The target is an NAD(P)H-dependent oxidoreductase from a Deltaproteobacteria bacterium.

Target sequence: MIVLALCGSVREPSSTRLAMNTALEAAQAAGAEVRWPSQALSTLPFCDGRRGDYGEAVTTFRAEVASANAILIGSPEYHGAFSGVLKNALDLLEEDALRNKLVAVVATAKGDAGAMNTLNHLRHVVRWMNAWVLPAQVSIPRASERAASGEFDAELTKELAVLGQELVRYGRLLANPSA

Starting binder sequence: SSKRDFFDDFDDDDDDDEDVRKLRKEIEELLEEMFEIVEEKMKSKGGKKSDEVEEQEDLVNFLLQLYQQNDLDDPLDLEEFKEILQQVLKNLQS

Structure prediction before any mutation:
């Protein structure tokens, strides 16, 4: 089973990428093949509303999405929503690209309130694209501060591991419910 | 016929809404049956959960949450979800 990761952060280092890697380590330990896009999402051309050919980078990106059974999407909260880089990547996908895939969402925020608005927006967008959205999700307040050592605390690490494990477990179920 | 009669024929969309309501009722009945099976398994073990029964409880809770949180309105999605539930129910009964 293939899990594709889509990260809306372009920062180095990135607390969002750390959170996603923590969940993906658990997904891989559960037997998934974890993939990242071959090119950074920030290098994709801007979607202008036309359908069809945006060049080789978008063709490759669309094929990478098509190959995945499940998707982990992570983003920092920018102005109450997920990042523009991530939205542009999603806008470049074709209408049925996420249909019947299982999507898990994680979001990071600078402040104490966390990223629930971003998670709500992510859930709305991927449901609009006909994805199944995993009920479990993770909102990470004060994410850069909590990531400063290069690791999250044990409780958050466990929460992210459960997210990755559930993505694989239930991604397999939805792909082959007779098993 | 008048334009108003044409629009009245167009109101046959109520049948589609009834199909959605029927599918939702069938899904909810399947979910109810799954919970009853898991509860019966727990009672037969004196309330002590084995790893298998705990996994089955988690699975049925996941399916309920998936149904509730994904707000399925499209008949194609509802039919597909119902088929998933029917297969899981068969596995729970075996």
């Amino acid at each position: 089973m293939i899990v594709l990761a889509l990260c809306g952060s372009v920062r180095e280092p990135s607390s969002t990428r750390l959170a996603m890697n923590t969940a993906l380590e658990a997904a891989q330990a559960a037997g998934a093949e974890v993939r990242w896009p071959s090119q950074a999402l920030s290098t994709l051309p801007f979607c202008d509303g036309r359908r069809g050919d945006y060049g080789e980078a978008v063709t490759t990106f669309r094929a990478e999405v098509a190959s995945a059974n499940a998707i982990l999407i992570g983003s920092p909260e920018y102005h109450g929503a997920f990042s523009g880089v991530l939205k542009n990547a999603l806008d470049l996908l074709e209408e049925d690209a996420l249909r019947n895939k299982l999507v898990a969402v994680v979001a990071t925020a600078k402040g104490d309130a966390g990223a629930m608005n971003t998670l709500n927006h992510l859930r709305h967008v991927v449901r609009w694209m006909n994805a199944w959205v995993l009920p479990a999700q993770v909102s990470i307040p004060r994410a850069s501060e909590r990531a400063a050592s290069g690791e999250f605390d044990a409780e958050l690490t466990k929460e992210l591991a459960v997210l990755g494990q559930e993505l694989v477990r239930y991604g397999r179920l939805l792909a082959n419910p007779s098993a | 016929s008048s334009k108003r009669d044409f629009f009245d024929d167009f109101d046959d969309d109520d049948d589609d809404d009834e199909d959605v309501r029927k599918l939702r009722k069938e899904i909810e009945e399947l979910l109810e049956e799954m919970f009853e099976i898991v509860e019966e398994k727990m009672k037969s073990k004196g309330g002590k959960k084995s790893d298998e029964v705990e996994e089955q409880e988690d699975l049925v809770n996941f399916l309920l949450q998936l149904y509730q949180q994904n707000d399925l309105d499209d008949p194609l999605d509802l039919e597909e979800f119902k088929e998933i539930l029917q297969q899981v129910l068969k596995n729970l009964q075996s």

All structures and outcomes described here are computed predictions, and none has been checked by experiment.

The first trial combined N70Q and D77Q. The binder's Asn70, in a loop, lay against and hydrogen-bonded to the target's Arg127 and Val133, while Asp77, in helix 4, formed salt bridges with the target's Arg99 and Arg127. After these swaps, the binder was predicted to hold the target more tightly than the starting design did, and it became the reference. Gln70 kept the old contacts and also reached the target's Trp132. Gln77 traded the salt bridges for hydrogen bonds to the target's Asn100 and Asn130 backbone, and rested against Trp132. Longer reach may have helped, though neither swap can be credited alone.

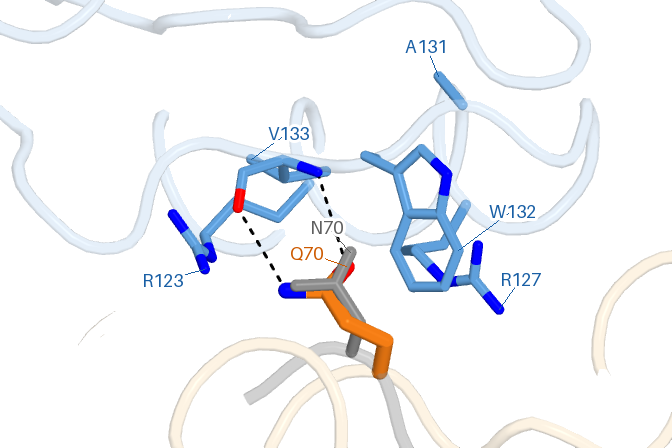
N70Q near the target's Arg127, Trp132 and Val133, with the old side chain gray, the new one orange and target residues blue. The close-ups each come from a single predicted structure, whose polar contacts are dashed; the discussion ignores those that don't recur across predictions.

Trial 2 paired L66I and I84F. The binder's Leu66, in helix 3, touched the target's Trp132 and Leu174, and its Ile84 touched Leu174 and Pro177. With both swaps, predicted affinity fell far below that of the reference. Ile66 left Leu174 for the target's Pro135, Phe84 added the target's Leu173, and the backbones of the binder's Glu55 and Gln70 lost their hydrogen bonds. Either the altered branching or the larger ring may have unseated the helices.

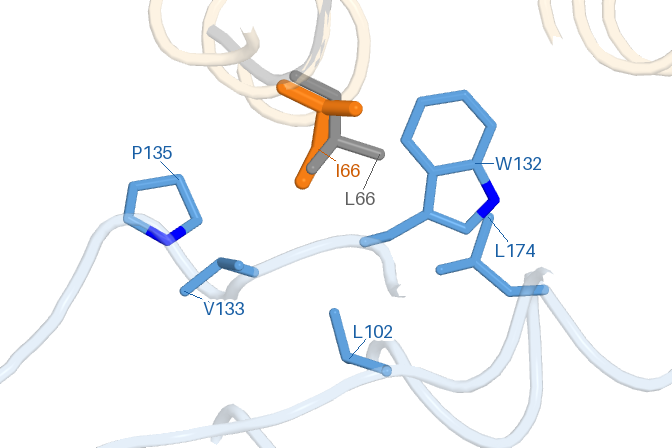
L66I beside the target's Trp132, Pro135 and Leu174.

Trial 3 brought L63F and F81H. The binder's Leu63 only grazed the target's Leu173, while its Phe81 leaned on the target's Trp132. The modelled effect on target engagement was a reduction relative to the reference. Phe63 reached the target's Leu174 and His81 stayed on Trp132, but the binder's Phe62 lost Leu173. Crowding at 63 or polarity at 81 could have been responsible.

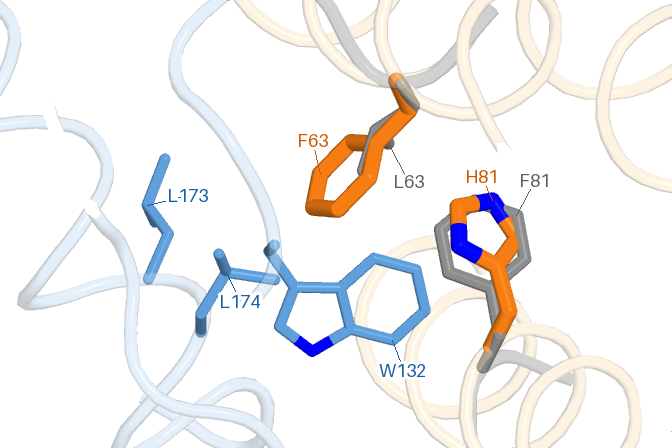
L63F and F81H with the target's Trp132, Leu173 and Leu174.

Trial 4 made the single swap L66R, at the binder leucine that met the target's Trp132 and Leu174. After L66R, the binder was predicted to hold on far more loosely than the reference. No reliable bound arrangement emerged, probably because this hydrophobic patch offered nothing to compensate for burying a charge.

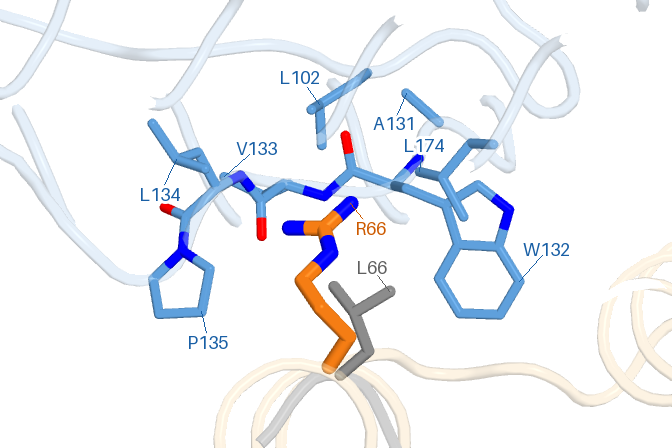
L66R laid onto the earlier design's pose, near the target's Leu102, Trp132 and Leu174.

Trial 5 combined F62L and Q77M. The binder's Phe62, in helix 3, covered the target's Pro135, Tyr170 and Leu173, and its Gln77 hydrogen-bonded to the target's Asn100 and Asn130. When the binder carried both, its computed affinity dropped steeply from the reference. Leu62 no longer reached Leu173, and Met77 stayed against the target's Asn130 and Trp132 without the hydrogen bonds. Lost hydrophobic coverage and lost polar pairing were both plausible causes.

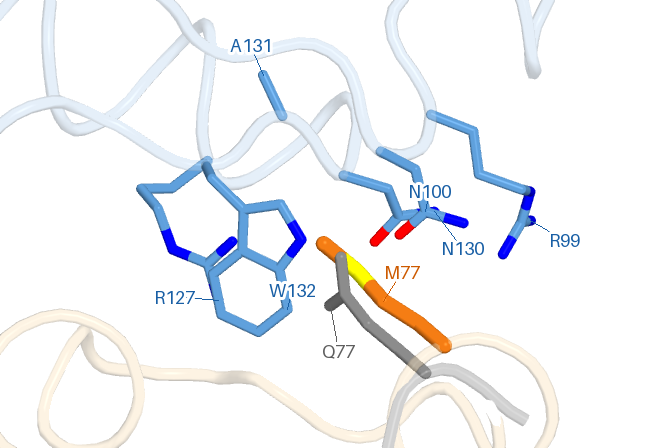
Q77M among the target's Asn100, Asn130 and Trp132.

Trial 6 introduced D58W and E80V. The binder's Asp58 brushed the target's Arg169 and Tyr170, and its Glu80 hydrogen-bonded to the target's Asn100. Predicted engagement was greatly reduced relative to the reference. The complex could not be modelled with confidence, leaving no contacts to explain the result, though both swaps put hydrophobic groups beside polar target residues.

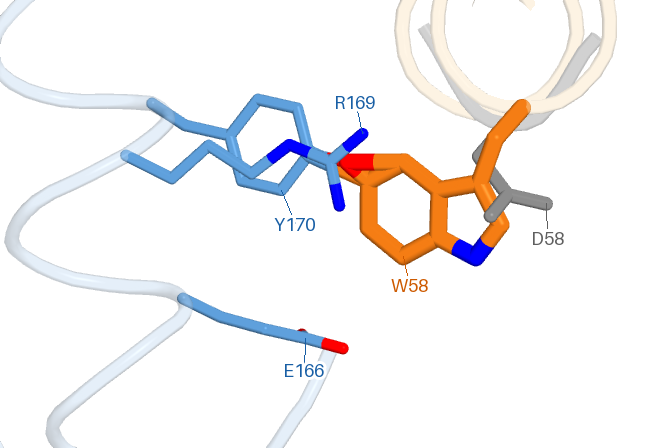
D58W near the target's Glu166, Arg169 and Tyr170.

Trial 7 paired L66K and Q70L. The binder's Leu66 sat against the target's Trp132 and Leu174, while its Gln70 touched Trp132 and hydrogen-bonded to Arg127 and Val133. After these swaps, the modelled hold was much looser than that of the reference. The binder found no dependable placement. A charge at 66 was the natural suspect, given L66R, but Leu70 also removed a polar side chain.

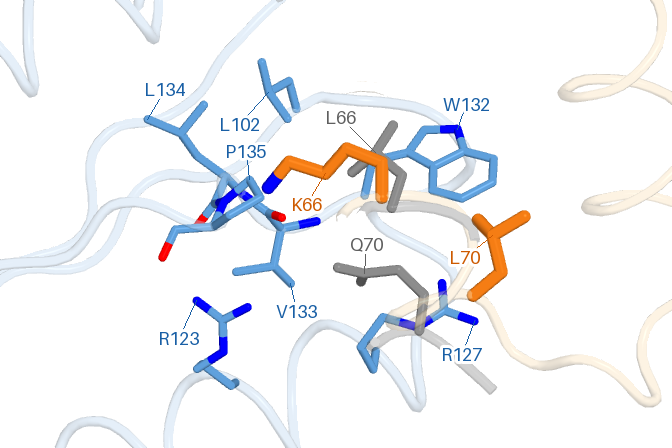
Q70L and L66K laid onto the earlier design's pose, near the target's Arg127, Trp132 and Val133.

Trial 8 tested Q87A in helix 4, where the binder's glutamine lay along the target's Pro177 and Ser178. With alanine there, predicted affinity held about steady, and the reference was retained. Ala87 kept Pro177 and gave up Ser178, suggesting that the longer side chain contributed little at this edge.

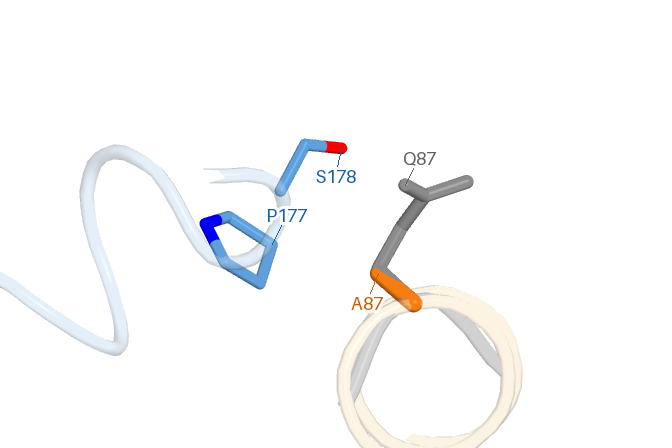
Q87A beside the target's Pro177 and Ser178.

Trial 9 applied L66M to the binder's contact with the target's Trp132 and Leu174. Computed engagement was reduced relative to the reference. Met66 kept both partners and added the target's Pro135, so the contacts did not explain the decline. Leucine's shape may simply have fitted better than a flexible, unbranched chain.

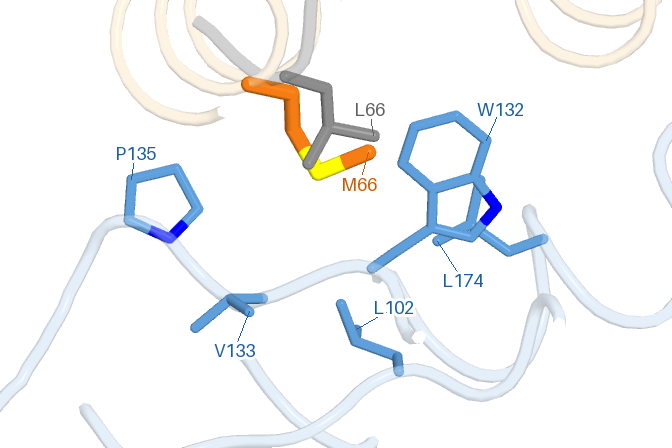
L66M among the target's Trp132, Pro135 and Leu174.

Trial 10 combined L63M and Q77H. The binder's Leu63 skimmed the target's Leu173, and its Gln77 hydrogen-bonded to the target's Asn100 and Asn130 backbone. After the swaps, the binder was expected to hold on more loosely than the reference. Met63 remained marginal. His77 kept the bond to Asn100 but not to Asn130, and the binder's Gln70 lost its bonds to the target's Arg127 and Val133. The rigid ring may have disturbed this network, although it was not tested alone.

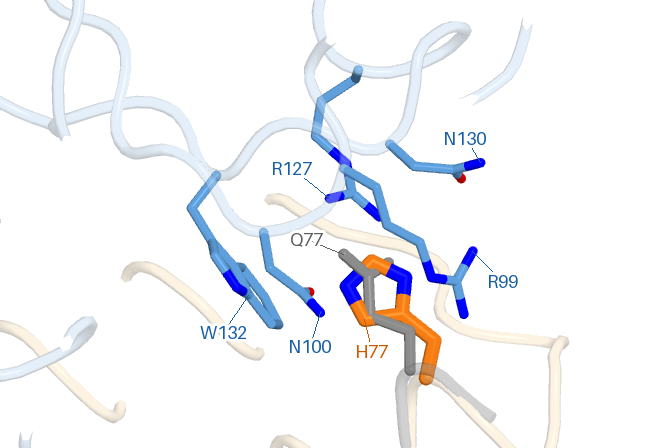
Q77H near the target's Asn100, Asn130 and Trp132.

Trial 11 brought L59V and Q69I. The binder's Leu59 touched the target's Tyr170 and Leu173, while its loop residue Gln69 made only glancing contact with Arg123 and Pro135. With this pair, predicted affinity stayed about level, and the reference stood. Val59 kept only Leu173, and Ile69 settled against Pro135. Both positions may have been tolerant, or a loss may have offset a gain.

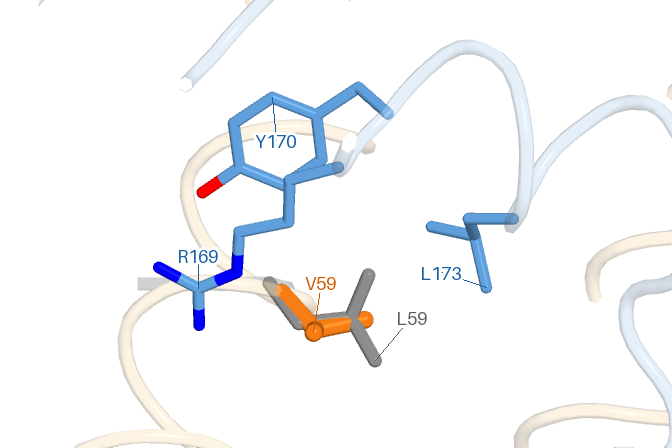
L59V beside the target's Arg169, Tyr170 and Leu173.

Trial 12 made the swap F81L, where the binder's ring in helix 4 rested on the target's Trp132. Modelled engagement improved relative to the reference, and this design took its place. Leu81 still touched Trp132, while the binder's loop rearranged: Gln69 took over from Gln70 in lying against the target's Arg127 and bonding to its Val133 backbone. A smaller hydrophobic side chain may have let the loop settle more comfortably.

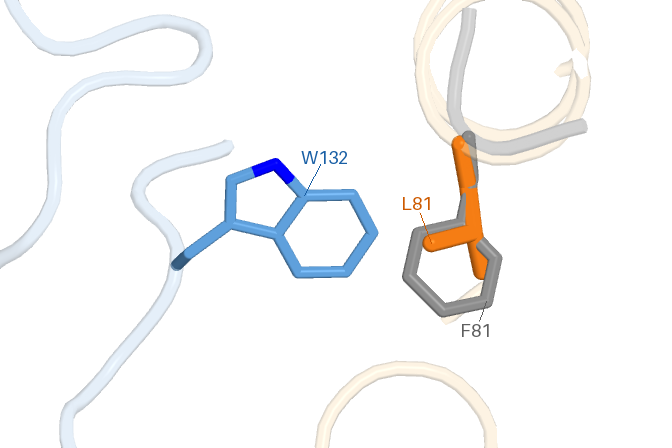
F81L against the target's Trp132.

Trial 13 paired D71N and V88T. The backbone of the binder's Asp71 hydrogen-bonded to the target's Arg127, and its Val88 lightly touched the target's Leu173 and Pro177. After these swaps, the predicted hold was far looser than that of the new reference. Asn71 only grazed Arg127, Thr88 made no lasting contact, and the binder's Gln70, Asp74 and Gln77 also lost interactions. Removing a negative charge near arginine may have loosened the loop, or threonine may have weakened helix 4.

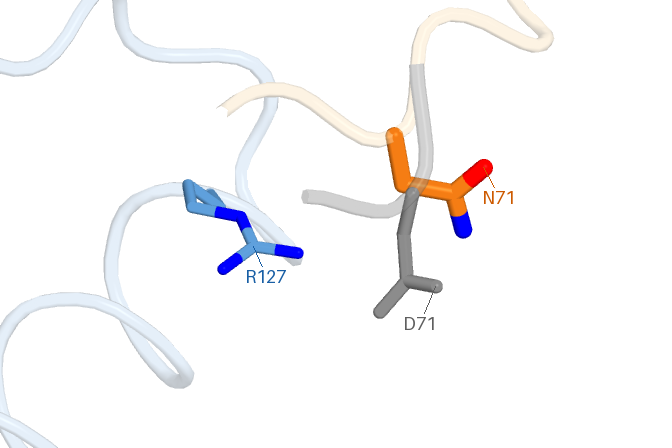
D71N beside the target's Arg127.

Trial 14 tested R4K in the binder's helix 1, where the arginine had no persistent contact with the target. With lysine there, computed affinity was essentially unchanged, and the reference stayed. Lys4 also remained clear of the target, consistent with a mild swap outside the interface.

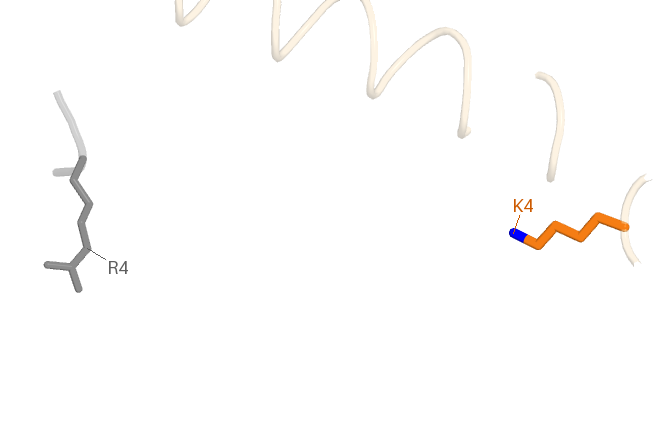
R4K, with the old binder laid onto the new pose and no target residue close enough to draw.

Trial 15 introduced F62W. The binder's Phe62 was by then nestled among the target's Leu102, Pro135, Tyr170, Leu173 and Leu174. Predicted engagement was sharply reduced relative to the reference. Trp62 exchanged Leu102 for the target's Leu134, while the binder's Leu66 lost Leu174 and its Glu55 lost a backbone hydrogen bond to the target's Arg169. The larger ring probably overfilled the site and displaced helix 3.

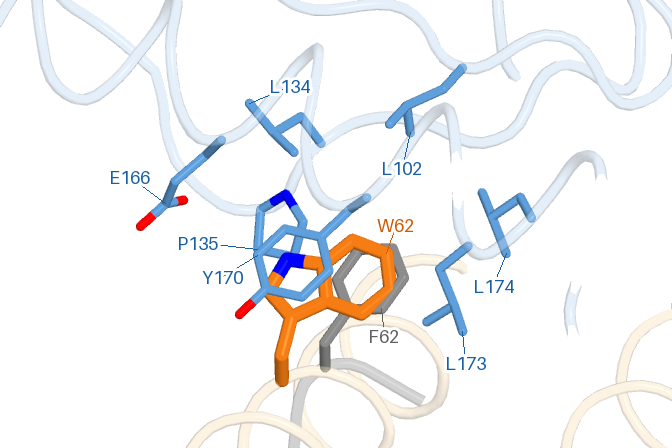
F62W among the target's Leu102, Leu134, Pro135, Tyr170, Leu173 and Leu174.

Trial 16 made the swap Q77W. In the reference, the binder's Gln77 hydrogen-bonded to the target's Asn100, Arg127 and Asn130 backbone, and lay against Asn130 and Trp132. After Q77W, the binder was predicted to hold on much more loosely than the reference. Trp77 kept only Trp132, and the binder's Phe62, Gln70 and Leu72 lost contacts too. The bulky ring seemed unable to fit this polar site or replace the amide's bonds.

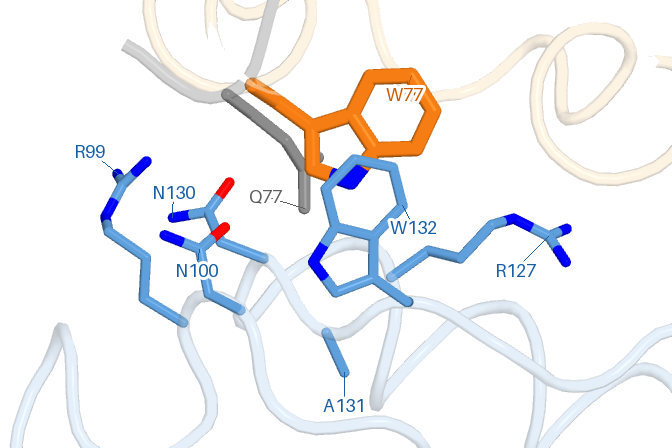
Q77W near the target's Asn100, Arg127, Asn130 and Trp132.

The best design overall came from trial 12 and carried N70Q, D77Q and F81L. Its interface was modelled with confidence, and it was predicted to bind far better than the starting design.

Final binder sequence: SSKRDFFDDFDDDDDDDEDVRKLRKEIEELLEEMFEIVEEKMKSKGGKKSDEVEEQEDLVNFLLQLYQQQDLDDPLQLEELKEILQQVLKNLQS

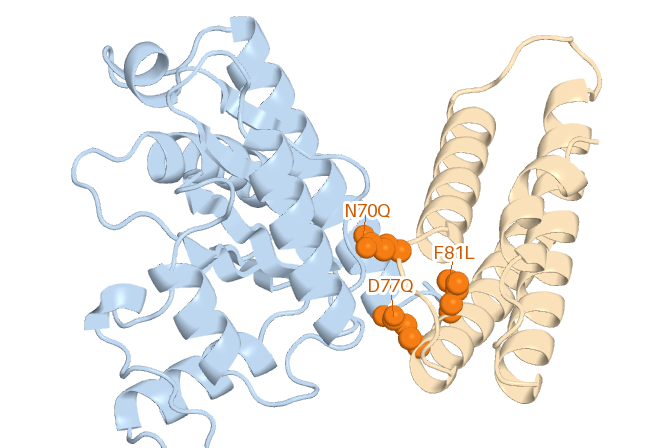
The whole final complex, with the target pale blue, the binder pale orange and side chains that differ from the start as orange spheres.

Taken together, the predictions favored closely fitted hydrophobic side chains over the target's Trp132, Pro135, Tyr170, Leu173 and Leu174. On the binder, that meant phenylalanine rather than tryptophan at 62, leucine rather than methionine or a positive charge at 66, and leucine rather than phenylalanine at 81. The binder's Ile84 completed this surface, though it was never varied alone.

Around the target's Arg99, Asn100, Arg127 and Asn130, the predictions favored a polar network formed by the binder's residues 69 to 71, Asp74 and Gln77. Every replacement of Gln77, alone or paired, lowered predicted affinity, as did every variant seen to break the bond from the binder's Gln70 backbone to the target's Arg127. Binder positions 4 and 87, and 59 and 69 together, tolerated the swaps tried. The changes to avoid were added bulk at 62 or 77, charge at 66, and disruption of the loop's hold on Arg127.